The target is a YCII-related domain-containing protein from Persicobacter.

Target sequence: MKDYMILIFPEGSPEKHQPEQGGNDNISDIGRYLEKLSLQGHLKEAQPFDPGAVTIRGSQGDFEVTSIPPNEVDSAGYYIITAENMQEAVNIAKNDPRFNQGKWRMEIRSVMQIEGIDDEAAIIDNSLE

Starting minibinder sequence: MSKKIRKAFKKLKRQTRKAVKKKLKKYRFHMNIIIDEEGNEPYFWPGFKNNLSQEERIELYKEAFKIFKKYKKKFKKEVKKILQ

All structures and binding outcomes described here are computer predictions, not measurements.

What does Pro46Ile do in the binder's second strand? It is predicted to strengthen binding greatly. The starting design cannot be placed reliably on the target, whereas this one settles into position, with the backbone of Ile46 hydrogen-bonded to the target's Ser38. Proline has no amide hydrogen to donate and fits poorly in a regular strand, while isoleucine favors strands, so the benefit probably comes through the backbone. This design becomes the parent sequence.

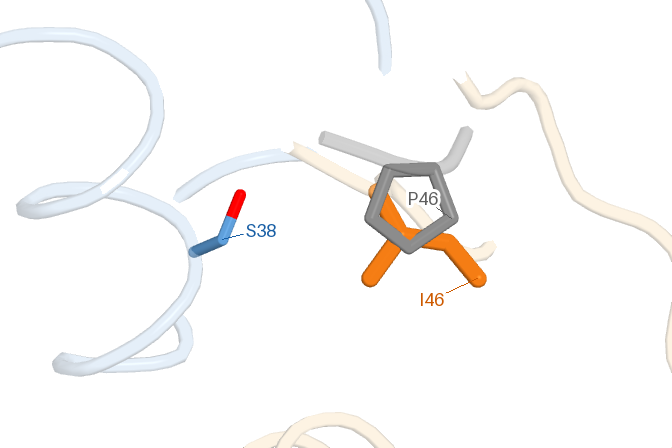
Pro46Ile beside the target's Ser38, with the old side chain in gray, the new one in orange and target residues in blue. Dashes in these pictures mark polar contacts in a single prediction; a bond that most other predictions lack is treated as absent in the text.

How does the neighboring position respond to Gly47Ala? The modelled interaction gets much weaker. Gly47 only grazes the target's Leu43 and Lys44, yet with alanine the binder no longer has a dependable placement. Such light contacts do not explain the result, but the strand may need a backbone shape that glycine adopts more easily than other residues. The parent sequence keeps Gly47.

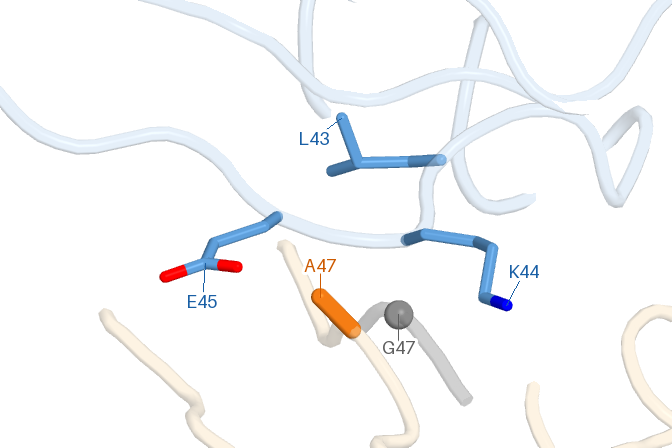
Gly47Ala with the target's Leu43, Lys44 and Glu45.

Does shortening an acidic loop residue with Glu37Asp matter? The substitution is predicted to be tolerated, with no real gain. Glu37 has no consistent partner on the target, and Asp37 merely brushes the target's Asn24. The charge is the same and little changes at the interface. The parent sequence stays as it is.

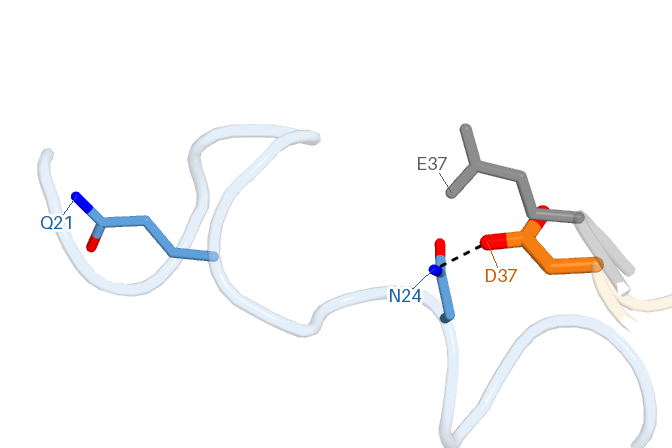
Glu37Asp with the target's Gln21 and Asn24.

What happens when Tyr61Ala removes a ring from the binder's second helix? The design is predicted to bind more tightly. Tyr61 lies against the target's Ser38 and Leu39, and alanine retains only the contact with Leu39. The binder shifts, however, and its Phe65, one helical turn along, comes to rest against the target's Glu35, Ser38 and Leu39. Binder His30 gives up a hydrogen bond to target Gln47 in the move. The tyrosine may have been keeping Phe65 from a better fit. Ala61 joins Ile46 in the parent sequence.

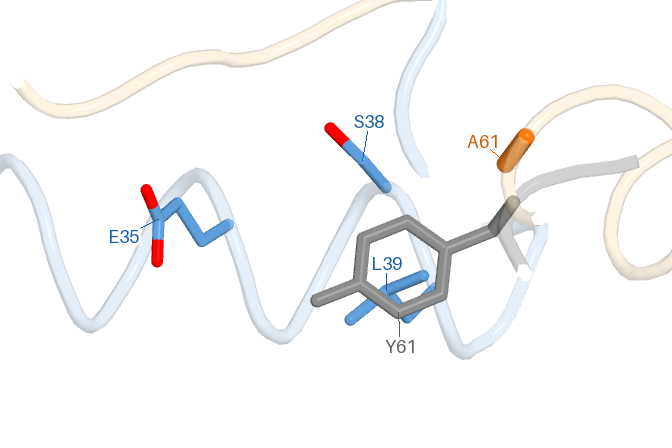
Tyr61Ala with the target's Glu35, Ser38 and Leu39.

Over in the first helix, what is the effect of Lys18Asn? Predicted binding is essentially unchanged. Neither residue makes lasting contact with the target, so the positive charge here seems to contribute little to the interface. The substitution is not kept.

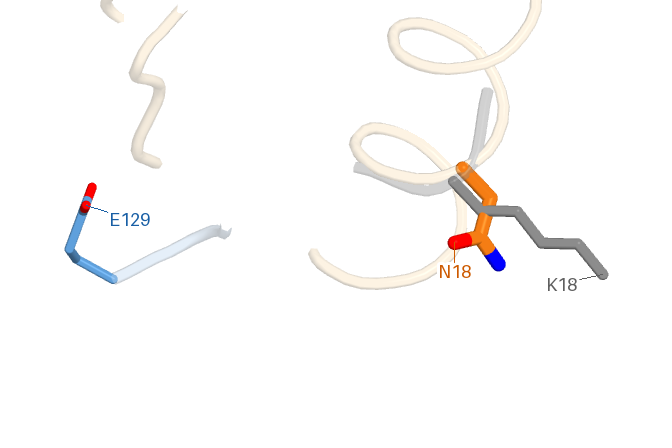
Lys18Asn with the target's Glu129.

How does the design fare with Ala61Lys in the second helix? This is a large predicted loss. Alanine sits against the target's Leu39, but with lysine no reliable arrangement of the complex emerges. A likely reason is that a charged group is costly to bury beside a leucine, where it would shed water and find no compensating charge. Ala61 stays.

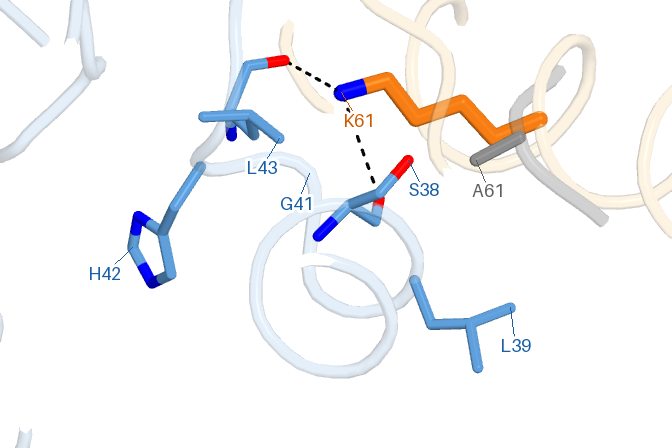
Ala61Lys with the target's Ser38, Leu39, Gly41, His42 and Leu43.

What if the same helix receives Ala61Trp + Phe65Ser? The modelled interaction is about as strong as before. Trp61 reaches both Ser38 and Leu39 of the target, while Ser65 loses the contacts that phenylalanine makes with those residues and Glu35. The binder shifts too. Its Tyr43 trades side-chain packing against target Ser28 and a hydrogen bond to Arg32 for a hydrogen bond to the Ser28 backbone, and its Phe44 loses a backbone hydrogen bond to Glu35.

The new ring may make up for the missing one, although the two substitutions cannot be judged separately. Position 61 can evidently hold a large residue in this setting, which suggests that size alone is not the trouble with lysine. The parent sequence retains Ala61 and Phe65.

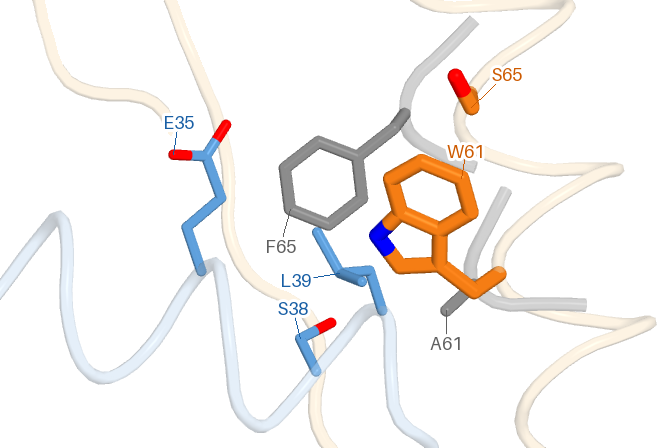
Ala61Trp + Phe65Ser with the target's Glu35, Ser38 and Leu39.

Does Lys21Asn, in the first helix, change anything? It is predicted to be neutral. As at position 18, neither lysine nor asparagine engages the target in a sustained way, so no contact is won or lost. Lys21 remains.

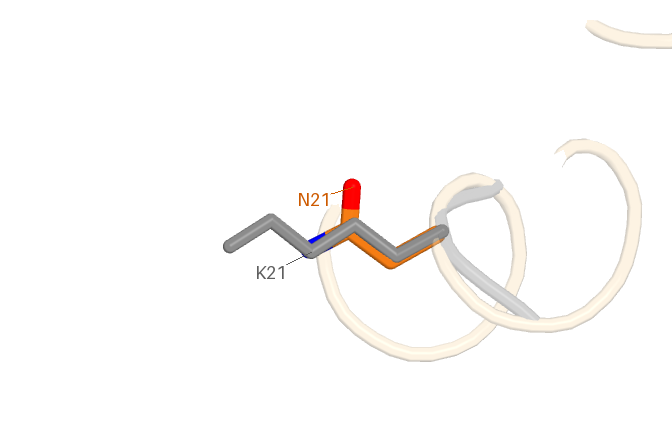
Lys21Asn, with the old binder overlaid on the new pose and no target residue near enough to draw.

What comes of trimming the first strand with Ile34Val + Asp36Ser? Together they are predicted to be tolerated. Ile34 touches the target's Ile27 and Gly31, and the shorter valine reaches only Ile27. Asp36 rests against the target's Asn24, whereas serine just skims Ser28. The lost contacts appear to count for little, unless the two substitutions offset each other. Neither is carried forward.

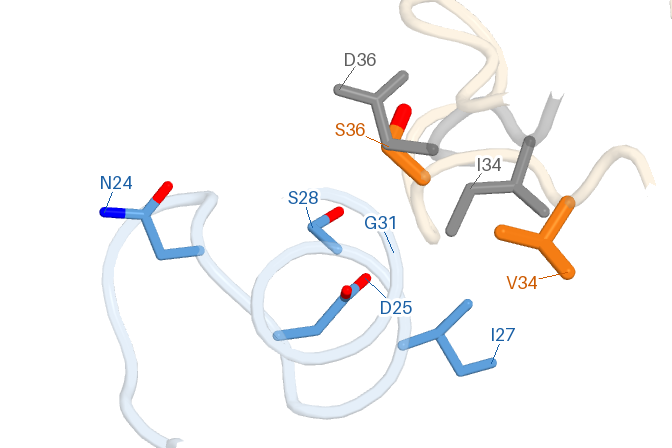
Ile34Val + Asp36Ser with the target's Asn24, Asp25, Ile27, Ser28 and Gly31.

What about Arg28Phe + Gln54Glu, in a loop and the second helix respectively? The pair is predicted to weaken binding. Binder Arg28 forms a salt bridge with target Asp118, which phenylalanine cannot make, and the ring finds no stable contact instead. Gln54 lies against the target's Met1 and Gly41 and hydrogen-bonds to the backbone of Gln40, while Glu54 only brushes Met1, Gln40 and His42.

Glutamate lacks the amide group that lets glutamine donate a hydrogen bond to a backbone carbonyl, which may explain that lost link. A new salt bridge between binder Lys49 and target Glu45 is apparently not enough to compensate. Either substitution, or both, could be responsible, and the parent sequence takes neither.

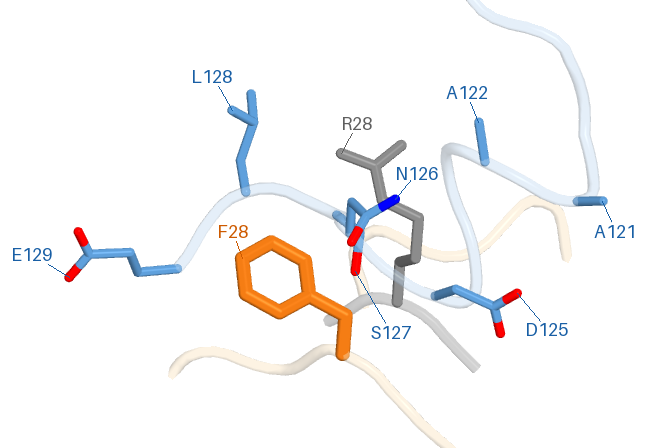
Arg28Phe, one of the two substitutions, with target residues including Ala121, Ala122, Asp125 and Leu128.

How does Gly47Glu play out in the second strand? The modelled interaction gets weaker. Where glycine scarcely meets the target, glutamate lies against Lys44 and Glu45 and hydrogen-bonds to the backbone of Ala46. Elsewhere, though, binder Trp45 loses contact with target Ala46, and binder Phe65 with target Ser38. The local gains seem to come at the expense of the wider fit. Both alanine and glutamate are predicted to be damaging, consistent with a backbone preference for glycine, and Gly47 is retained.

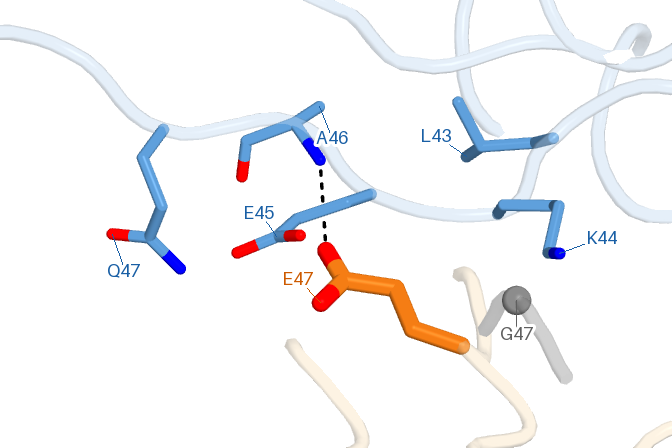
Gly47Glu with the target's Leu43, Lys44, Glu45, Ala46 and Gln47.

Does Glu37His make a difference in the loop between the strands? Predicted binding stays about level. In the current parent sequence Glu37 touches the target's Asn24, and histidine touches Ile27 instead. With aspartate also tolerated, this position seems to have no strong preference among the polar residues tried. Glu37 stays.

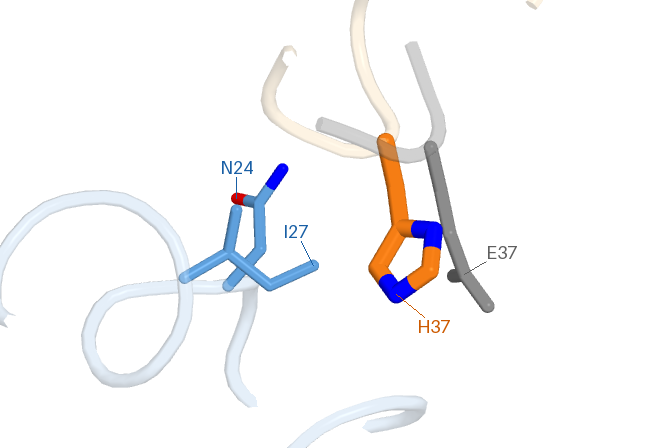
Glu37His with the target's Asn24 and Ile27.

What does reversing a charge with Lys18Glu do? It brings neither a predicted gain nor a predicted loss. Glutamate, like lysine and asparagine, has no regular contact with the target from this part of the first helix, which probably explains why positive, neutral and negative residues serve alike. The parent sequence is unchanged.

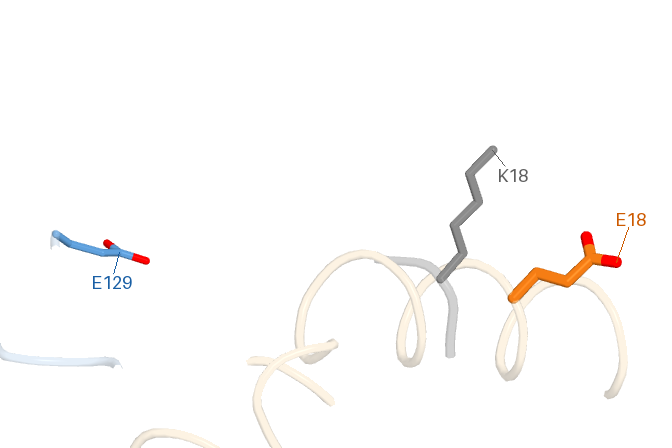
Lys18Glu with the target's Glu129.

How does the second helix take Arg57Phe? The substitution is predicted to be tolerated, without improving binding. Arg57 contacts the target's Gly41 and Lys44, which puts two positive charges close together. Phenylalanine removes that pairing and still touches Gly41, but loses the contact with Lys44. Reduced repulsion and reduced packing may roughly cancel. Arg57 is kept.

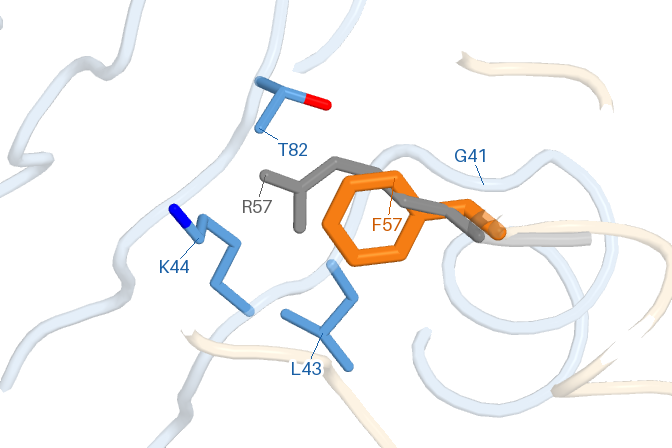
Arg57Phe with the target's Gly41, Leu43, Lys44 and Thr82.

What follows from Phe29His in the first strand? The design is predicted to bind far more weakly. Phe29 has no persistent target contact, while histidine touches the target's Asp125 and hydrogen-bonds to its backbone. The binder also moves. Its Asn32 gains contact with target Glu45 and a hydrogen bond to the Ala46 backbone, and its Glu38 meets target Ser28. But binder Tyr43 loses its hydrogen bond to target Arg32 and its packing against Arg32 and Glu35.

Those Tyr43 contacts may be worth more than all the new ones. Phenylalanine might also support the binder's own fold in a way that the more polar histidine cannot. Phe29 remains in the parent sequence.

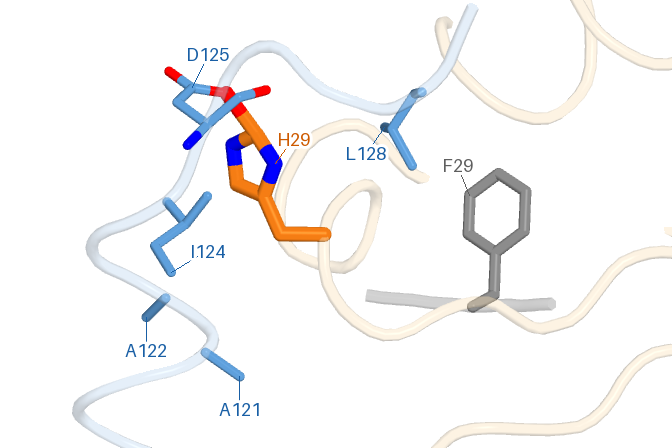
Phe29His, with the old binder overlaid on the new pose, beside the target's Ala121, Ala122, Ile124, Asp125 and Leu128.

What is the result of Gly39Glu + Trp45Phe, in the loop between the strands and in the second strand? The combination is predicted to be advantageous. Position 39 has no settled target contact before or after, and Phe45 meets the same nonpolar target residues as tryptophan: Leu34, Leu43 and Ala46. Elsewhere, binder Asp36 and Tyr43 gain hydrogen bonds to target Ser28, although binder Glu38 comes near the like-charged target Asp25.

The smaller ring may let the strands sit better, or replacing glycine may steady the loop. Neither substitution is tried alone, so the credit belongs to the pair, and both enter the parent sequence.

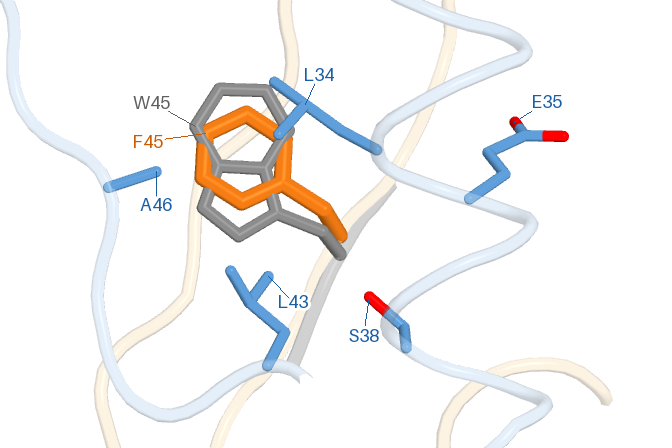
Trp45Phe, one of the two substitutions, with the target's Leu34, Glu35, Ser38, Leu43 and Ala46.

Does Lys69Tyr, farther along the second helix, have an effect? The modelled interaction is much the same. Neither lysine nor tyrosine keeps in contact with the target, so the added ring has nothing to contribute at the interface. The substitution is not adopted.

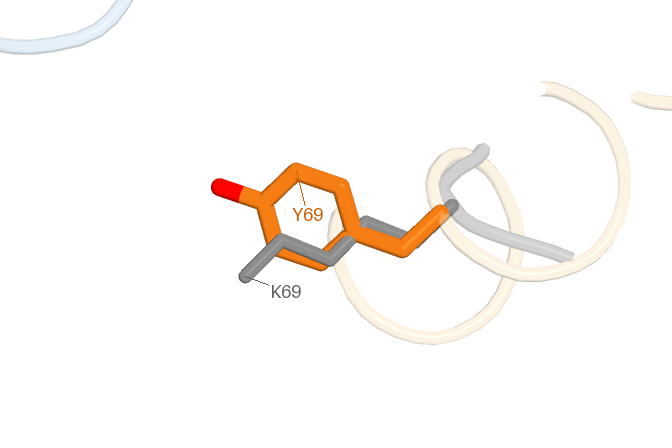
Lys69Tyr, with no target residue close enough to be shown.

The best design overall carries Gly39Glu + Trp45Phe + Pro46Ile + Tyr61Ala. It is predicted to bind far more tightly than the starting design, and its interface is modelled with confidence.

Final sequence: MSKKIRKAFKKLKRQTRKAVKKKLKKYRFHMNIIIDEEENEPYFFIGFKNNLSQEERIELAKEAFKIFKKYKKKFKKEVKKILQ

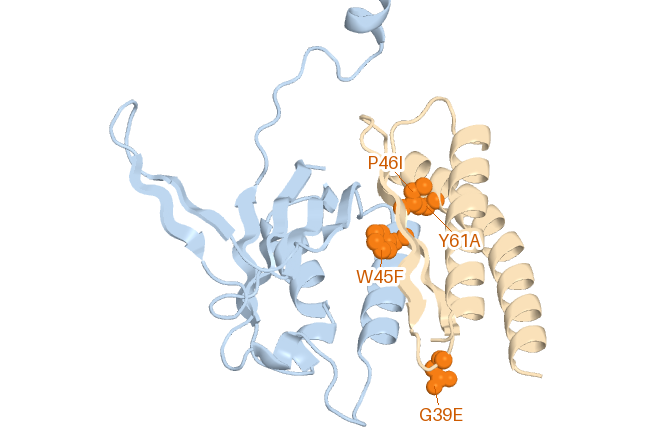
The whole final complex, with the target in pale blue, the binder in pale orange and the side chains that differ from the start as orange spheres.

For this target, the predictions favor a binder strand laid along the helix that bears Ser28 to Gln40. Binder Tyr43 offers a ring and a hydroxyl, lying against target Ser28, Gly31, Arg32 and Glu35 and hydrogen-bonding to Ser28 and Arg32. The backbones of binder positions 44 and 46 bond to target Glu35 and Ser38, with a strand-forming residue such as isoleucine preferred at 46. An aromatic residue at binder position 45 covers the target's Leu34, Leu43 and Ala46, and glycine is favored at 47.

In the binder's second helix, the predictions favor nonpolar cover for the target's Leu39, supplied by a small Ala61 beside an aromatic Phe65, though tryptophan at 61 with serine at 65 does about as well. Polar links complete the modelled interface: binder Gln54 and His30 bond to the target's backbone at Gln40 and Ala46 respectively, binder Asp36 bonds to target Ser28, and binder Lys49 pairs with target Glu45.

The predictions argue against proline at binder position 46, alanine or glutamate at 47, lysine at 61, tyrosine at 61 alongside Phe65, histidine in place of Phe29, and Arg28Phe + Gln54Glu together. The substitutions tried at 18, 21, 37, 57 and 69 make little predicted difference. Above all, the predictions favor preserving the fit around the target's Glu35, Ser38 and Leu39 over adding contacts that disturb it.